Biochemist: The target is DNA-directed RNA polymerase subunit Rpo5 from Pyrobaculum aerophilum: MSRISLGVKEVTVIPREEAKELLKRMKLRPWQLPWIRASDPLAQKAGAKPGDVLKIVRESPTAGEAVVYRLVVPG

The starting antibody Fv, numbered sequentially along each chain, is: VH: QVQLVESGGGVVQPGRSLRLSCAASGFTFDDYDMHWVRQAPGKGLEWVAVIYDLLPKQYYTDSVKGRFTISRDNSKNTLYLQMNTLRAEDTAVYYCARELRKQLKIYYYILDVWGKGTTVTVSS VL: DIQMTQSPSSLSASVGDRVTITCRASQSIGSYLNWYQQKPGKAPKLLIYAASNLESGVPSRFSGSGSGTDFTLTISSLQPEDFATYYCQQDRDYLLTFGGGTKVEIK

Co-folded model of the target and the binder:
């Protein structure tokens, strides 16, 4: 089993204020984030709904951790 | 004081249009997902539509798809419902409602603030 | 869509009675269920969220239970101000749905 398959350490919904600050720093509109369906097990584990931004912390072989953000969409 | 006030209801003939407004005050309107919920005379609550803060999509109950459009103007702190091709079964009190995120171990969502409602009557 | 079936549609009760209202979902919704109270001419008011959590300011005679598909609202000792219509509402899906309502009337 690869480290990537085992590598999700944490999944959380971030507060809307923090999500907006993040998007501003990244110079992205919300829909330009990679998205994740609300039915995805990671989204469900966090209690996420469409319109939330999900923070996923993964193990990284080189950096210890990698953080990715996804927009929750219906489905 | 957190408040929502609907307006724009009235009596119209079938096939006509109305635009409802919902004026928000006492909170940062931009940060909230917003809903319309209606109640036909003597009947229960029926969810109508949602518009989001961050997601650029709107969703509707099946009976209004293609006829109703939910929108918002954050600079005016106002939510709208454009209702086209009105039918008798659209007769109802229309409420706007704010969705609030409740924090327990995981997140839950409620409609915590409702307006007083505005009445739409569709009859010939 | 997730359909919510609420029963009974109405009931008559006296002050002091224990009242039980049930709500069934067409599929599992976990604990994503809210209860609202509505009095004539007024907007609904939240009573219970996440199946069993009492909203601030709601009297402790109200309680909720259940998970999955079957849920119950209980009023342990009915008071005069509790004569109203009660609605369950699921928030598991972004397409929200309400139960048909239960009208609680004076016997």
């Amino acid at each position: 089993m690869s480290r990537i398959s085992l590598g999700v350490k944490e999944v959380t919904v971030i507060p809307r204020e923090e999500a907006k600050e993040l998007l501003k720093r990244m110079k992205l509109r919300p829909w330009q984030l990679p998205w994740i369906r609300a039915s995805d097990p990671l989204a469900q584990k966090a209690g996420a709904k469409p319109g939330d931004v999900l923070k996923i912390v993964r193990e990284s072989p080189t950096a210890g951790e990698a953080v990715v953000y996804r927009l929750v969409v219906p489905g | 004081q957190v408040q929502l006030v609907e307006s724009g209801g009235g009596v119209v003939q079938p096939g006509r249009s109305l635009r409802l407004s919902c004026a928000a005050s006492g909170f940062t309107f931009d940060d909230y997902d917003m809903h319309w919920v209606r109640q036909a005379p003597g009947k229960g609550l029926e969810w109508v539509a949602v518009i989001y803060d961050l997601l650029p999509k709107q969703y509707y109950t099946d009976s209004v798809k293609g006829r109703f459009t939910i929108s918002r103007d954050n600079s005016k702190n106002t939510l709208y419902l454009q209702m086209n091709t009105l039918r008798a079964e659209d007769t109802a009190v229309y409420y706007c409602a704010r969705e609030l995120r409740k924090q327990l171990k995981i997140y839950y969502y409620i409609l915590d603030v409702w307006g007083k409602g505005t009445t739409v009557t569709v009859s010939s | 869509d997730i359909q919510m079936t609420q029963s009974p549609s109405s009931l008559s009760a006296s002050v002091g009675d224990r009242v039980t209202i049930t709500c069934r979902a067409s599929q599992s919704i976990g604990s994503y269920l809210n209860w609202y109270q509505q009095k004539p001419g007024k907007a609904p008011k939240l009573l219970i969220y996440a199946a069993s959590n009492l909203e601030s300011g709601v009297p402790s005679r109200f309680s909720g239970s259940g998970s999955g598909t079957d849920f119950t609202l209980t009023i342990s000792s009915l008071q005069p101000e509790d004569f109203a219509t009660y609605y369950c509402q699921q928030d598991r899906d972004y397409l929200l749905t309400f139960g048909g309502g239960t009208k609680v009337e004076i016997k």

Structural biologist: Every structure and outcome here is computed, and none is confirmed by experiment.

Biochemist: Would VH D31→N be a gain or a loss for binding?

Structural biologist: A predicted gain, so it is kept. The aspartate forms a salt bridge with target K20, whereas asparagine hydrogen-bonds to target E17 and K20 and rests against R16 and E17. A neutral amide probably suits this mixed-charge helix because it reaches the lysine without repelling the glutamate.

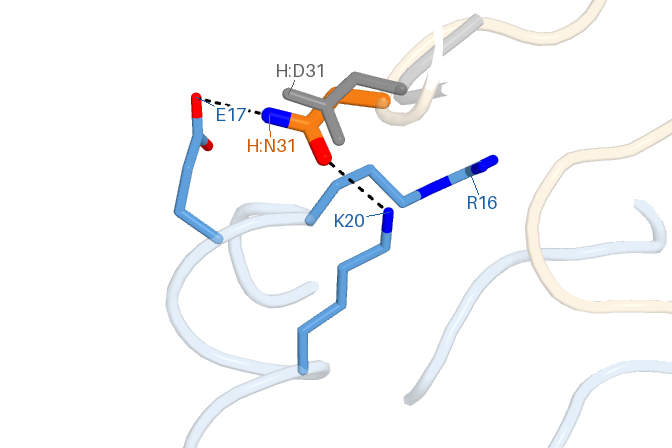
VH D31→N, with the old side chain gray, the new one orange, and target R16, E17 and K20 blue. Throughout, dashed lines are the polar contacts of just the one model drawn; the text counts only contacts that most of the models share.

Biochemist: Is the binder improved by VL D91→W?

Structural biologist: It appears not; predicted binding hardly changes, and aspartate stays. Tryptophan gives up a salt bridge and backbone hydrogen bond to target K49. The pose shifts and VH D33 pairs with that lysine instead, which may compensate.

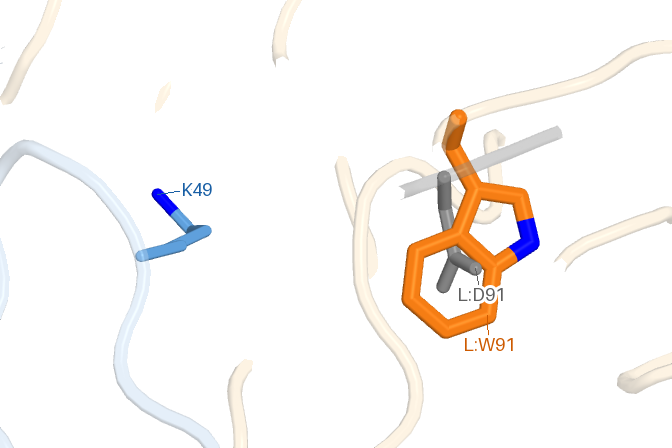
VL D91→W beside target K49.

Biochemist: Say whether VH K57→M + VH I110→L raises binding.

Structural biologist: It doesn't; modelled binding is flat, and the pair is dropped. Neither position steadily touches the target before or after, although packing elsewhere adjusts.

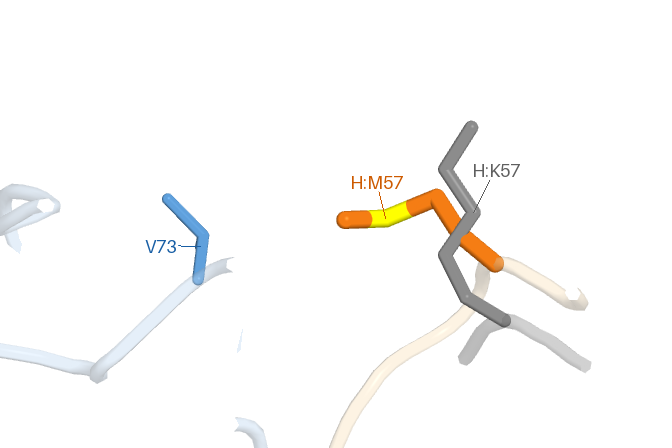
VH K57→M with target V73.

Biochemist: What is the net effect of VH Y59→Q on the best design so far?

Structural biologist: A large predicted loss, so tyrosine stays. Its ring lies against target P74, a nonpolar contact that glutamine may replace poorly. The mutant cannot be placed reliably on the target, so that explanation is tentative.

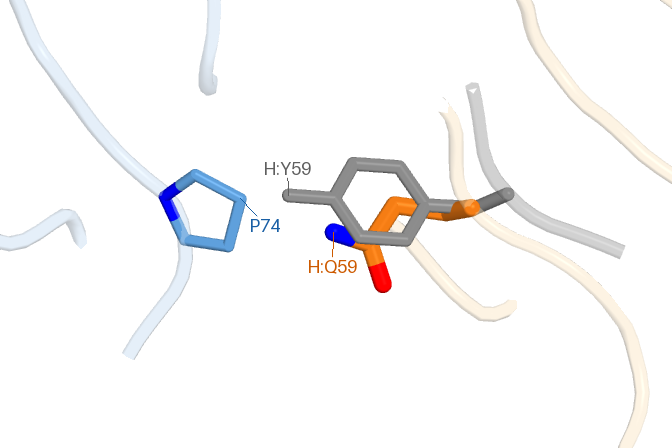
VH Y59→Q with target P74.

Biochemist: Would VH E99→Y + VH L104→G be a gain or a loss?

Structural biologist: A computed gain, and both carry forward. VH 99 loses its salt bridge to target K49, and neither new residue makes a steady contact. Meanwhile, VH L55 settles against target G51 and L71. The benefit may be indirect, and neither mutation can be credited alone.

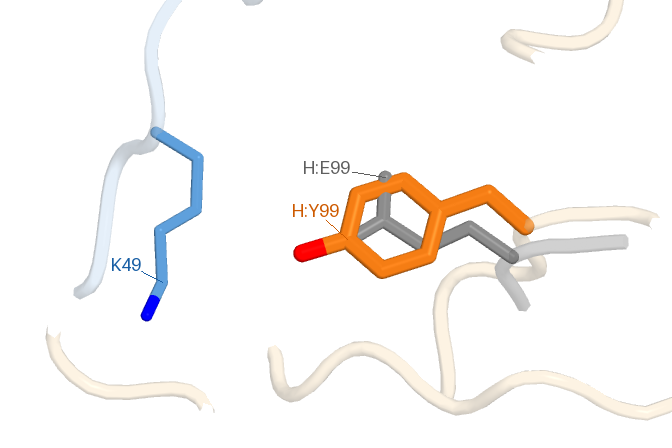
VH E99→Y with target K49.

Biochemist: Does VH Y107→A improve the binder?

Structural biologist: Apparently not; predicted binding holds level, so this step is not adopted. Tyrosine's packing against target V13 gives way to a hydrogen bond between the alanine's backbone and that of target A46, plausibly an even trade.

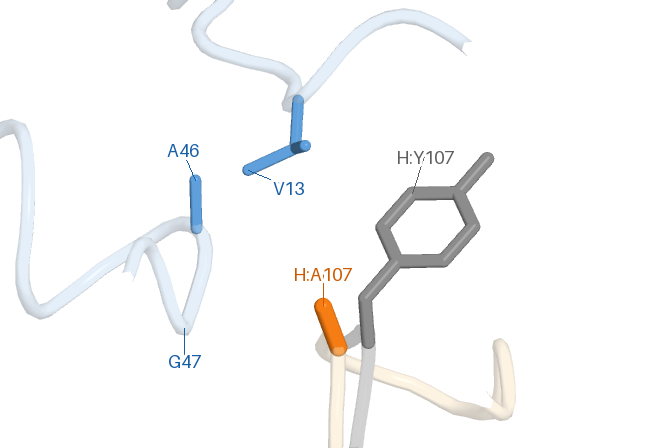
VH Y107→A with target V13, A46 and G47.

Biochemist: Tell me whether VL Y94→F raises binding.

Structural biologist: It does in the prediction, and it is retained. Both rings sit against target P50 and P74, so the contacts alone don't explain the gain. Perhaps these nonpolar prolines favor a ring without a hydroxyl to desolvate.

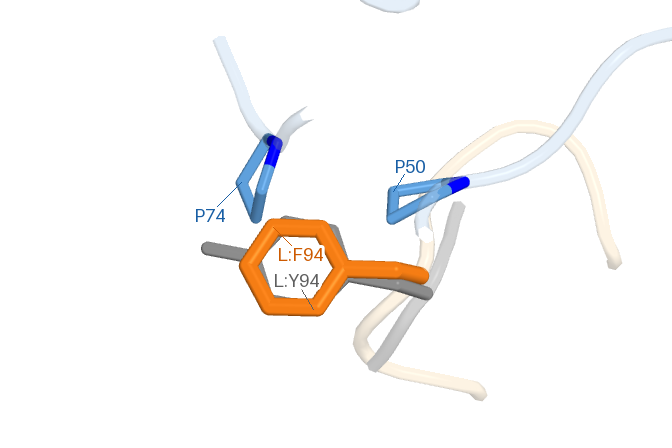
VL Y94→F beside target P50 and P74.

Biochemist: What is the net effect of VH Q103→L + VH Y107→A?

Structural biologist: A net gain in modelled binding, and both are kept. Glutamine has no steady partner, but leucine reaches the hydrophobic target residues V13 and P15. Alanine replaces a now glancing tyrosine, touching target V13 and bonding backbone to backbone with A46. Since alanine alone is neutral in an earlier step, leucine is the likelier contributor.

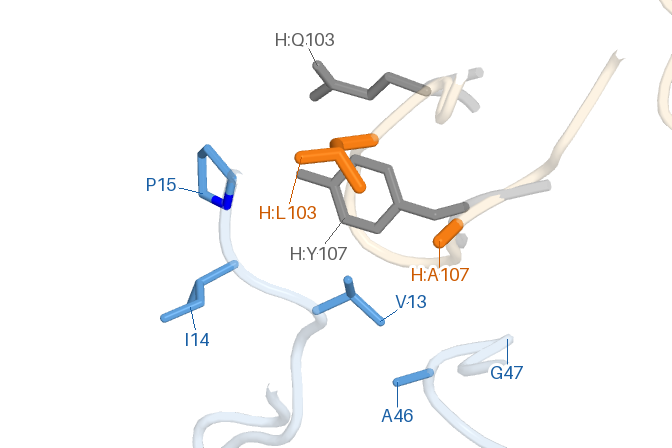
VH Q103→L + VH Y107→A with target V13, P15 and A46.

Biochemist: Would VH G104→H + VH A107→R be a gain or a loss?

Structural biologist: Neither, by prediction, so both are set aside. Histidine finds no steady partner. Arginine still touches target V13 but loses the backbone bond to A46, and VH L103 leaves its patch. New hydrogen bonds, including one from VH R101 to the backbone of target P50, may offset this.

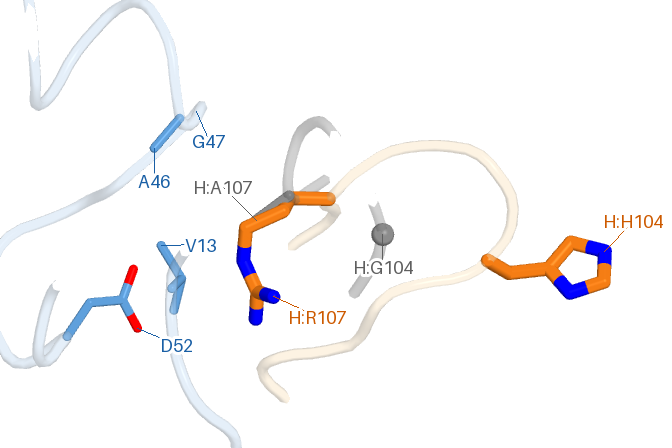
VH G104→H + VH A107→R with target V13, A46, G47 and D52.

Biochemist: Is the design improved by VH G104→Q + VL D91→H?

Structural biologist: It appears not; predicted binding worsens, and neither is kept. Glutamine adds a hydrogen bond to the backbone of target V13 and touches P15, while histidine preserves the backbone bond to target K49. However, VH Y52 loses its packing against target P50, as does VH D53 against target R16, which may outweigh the additions.

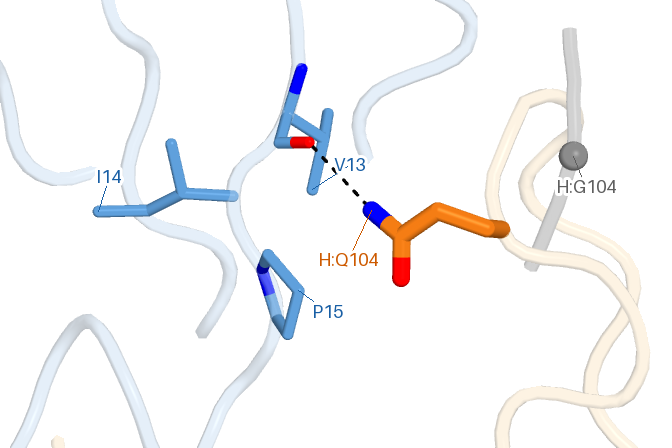
VH G104→Q with target V13, I14 and P15, the old binder laid onto the new pose.

Biochemist: Say whether VH R101→S + VH G104→T raises binding.

Structural biologist: It doesn't; computed binding is flat, and the best design so far stands. Arginine forms a salt bridge with target D52 but sits near the positive target R16, so serine removes an attraction and a repulsion that may cancel. Threonine, like glycine, makes no steady contact.

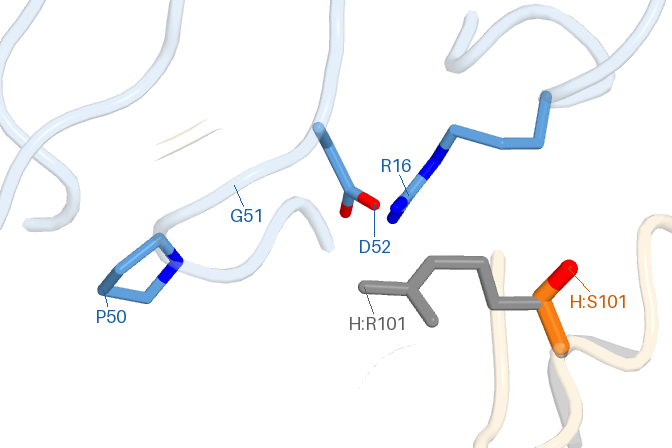
VH R101→S with target R16 and D52.

Biochemist: What is the net effect of VH I106→F + VL Y32→R?

Structural biologist: No net effect is predicted, so neither carries forward. Phenylalanine lies against target K45, A46 and G47, which isoleucine only grazes. Arginine meets target G47 more fully than tyrosine does, but brings positive charge near target K49, possibly cancelling the extra packing.

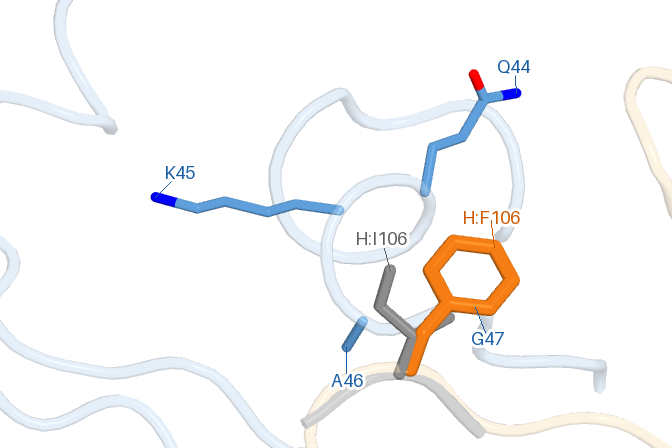
VH I106→F beside target K45, A46 and G47.

Biochemist: Would VH Y52→F + VH L100→G be a gain or a loss?

Structural biologist: A predicted gain, and both are adopted. Phenylalanine keeps the ring contact with target P50, VH 100 has no steady contact either way, and VH R101 loses its salt bridge to target D52. That doesn't explain the improvement. A less polar ring or a more flexible loop could be responsible.

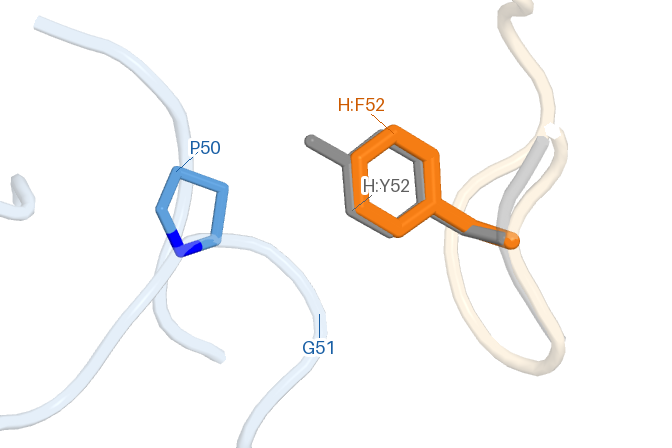
VH Y52→F with target P50 and G51.

Biochemist: Is the binder improved by VH D53→N + VL F94→W?

Structural biologist: It seems not; modelled binding weakens, and the pair is dropped. Aspartate forms salt bridges with target R16 and K20, whereas asparagine only hydrogen-bonds to R16. Tryptophan keeps target P50 and P74 and adds A38. The missing charge is a plausible cause, though the bulkier ring may share the blame.

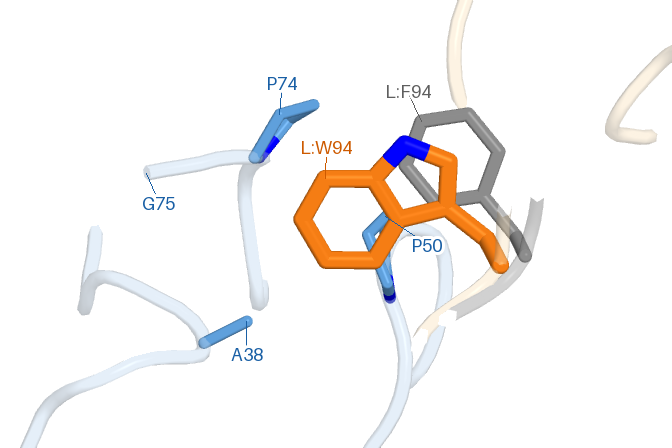
VL F94→W with target A38, P50 and P74.

Biochemist: Tell me whether VH L54→S + VH L103→V raises binding.

Structural biologist: It doesn't; it sharply lowers predicted binding, so both leucines stay. Serine still touches target P30 and bonds to the backbone of G51, but leaves R16, which also loses its salt bridge with VH D53. Valine only brushes target V13 and misses P15. Shorter side chains probably underfill both sites, though their effects can't be separated.

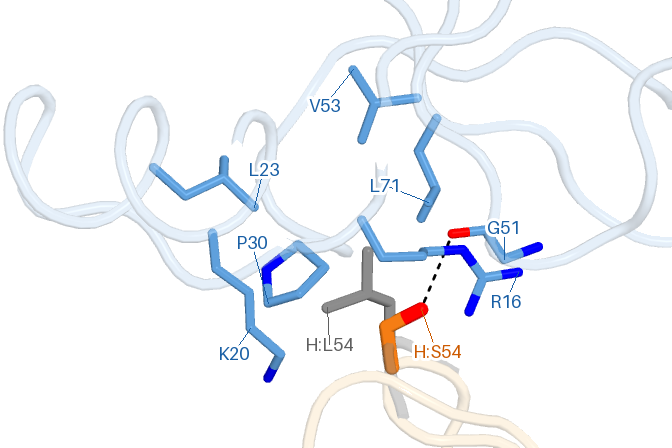
VH L54→S with target R16, P30 and G51.

Biochemist: What is the net effect of VH D53→H + VH A107→T?

Structural biologist: A large loss in computed binding, so neither is retained. Histidine rests against target R16 without the salt bridges to R16 and K20. Threonine loses alanine's contact with target V13 and its backbone bond to A46. Both the lost charge and threonine's branching could contribute.

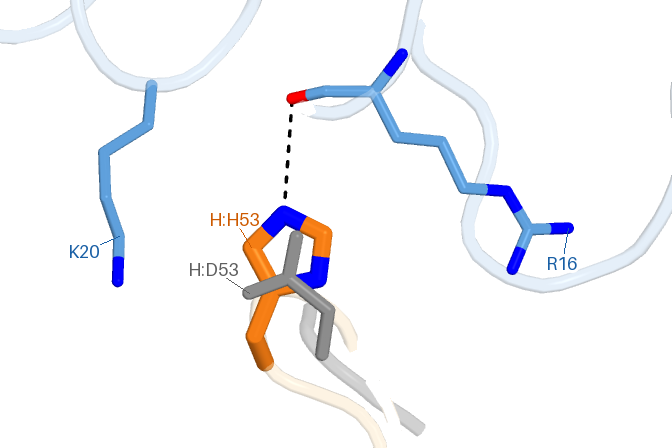
VH D53→H beside target R16 and K20.

Biochemist: Would VH D30→F + VH Y59→N be a gain or a loss?

Structural biologist: A predicted loss, and both are discarded. Phenylalanine keeps the backbone bond to target K20 and leans against it, but VH N31 loses its hydrogen bond to that lysine. Asparagine at VH 59 gives up a light touch on target P74. This echoes the earlier glutamine result, without isolating the cause.

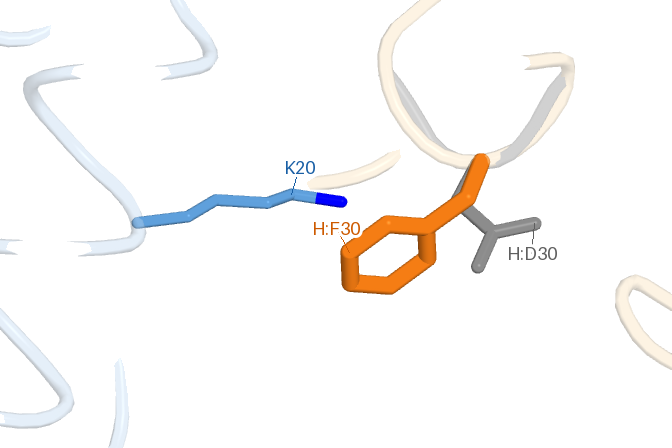
VH D30→F beside target K20.

Biochemist: Does VH L55→P improve the binder?

Structural biologist: It appears not; predicted binding falls steeply, so leucine stays. It nestles against target P50, G51 and L71, while proline only skims G51. Target R16 also loses its salt bridge with VH D53 and its packing with VH L54, suggesting that proline's constrained backbone distorts CDR-H2.

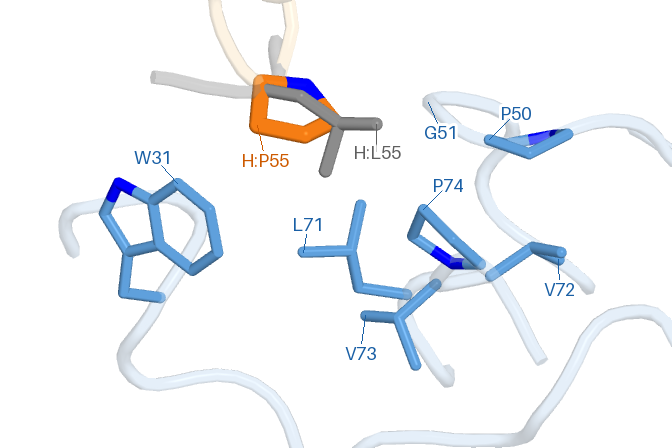
VH L55→P with target P50, G51 and L71.

Biochemist: Which design is best overall?

Structural biologist: The one carrying VH D31→N + Y52→F + E99→Y + L100→G + Q103→L + L104→G + Y107→A, together with VL Y94→F. It is predicted to bind far better than the start, with a confidently modelled interface.

Its sequence is: VH: QVQLVESGGGVVQPGRSLRLSCAASGFTFDNYDMHWVRQAPGKGLEWVAVIFDLLPKQYYTDSVKGRFTISRDNSKNTLYLQMNTLRAEDTAVYYCARYGRKLGKIAYYILDVWGKGTTVTVSS VL: DIQMTQSPSSLSASVGDRVTITCRASQSIGSYLNWYQQKPGKAPKLLIYAASNLESGVPSRFSGSGSGTDFTLTISSLQPEDFATYYCQQDRDFLLTFGGGTKVEIK

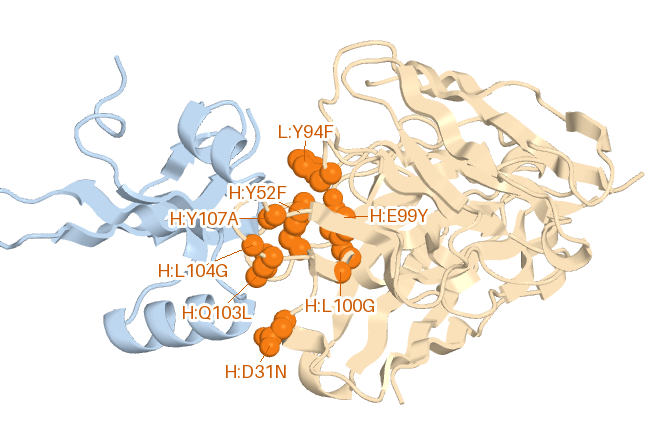
The final complex, with the target pale blue, the binder pale orange, and side chains that differ from the start as orange spheres.

Biochemist: What does this target want from a binder?

Structural biologist: At target R16 and K20, the predictions favor aspartate at VH 53, supported by VH D33 and the backbone of VH D30, with a neutral amide at VH 31 near target E17. They favor leucines at VH 54 and 55 against target P30, P50 and L71, and phenylalanines at VH 52 and VL 94 around target P50 and P74. In CDR-H3, they favor leucine at VH 103 over target V13 and P15, paired with a small VH 107 whose backbone reaches target A46, while VH Y109 meets target K49 and D52.

They argue against proline at VH 55 and polar amides in place of VH Y59. Less certainly, since those mutations come in pairs, they disfavor neutralizing VH D53 or shortening VH L54 and L103. Salt bridges to target K49 and D52 look individually dispensable, and extra contacts are not by themselves expected to strengthen binding.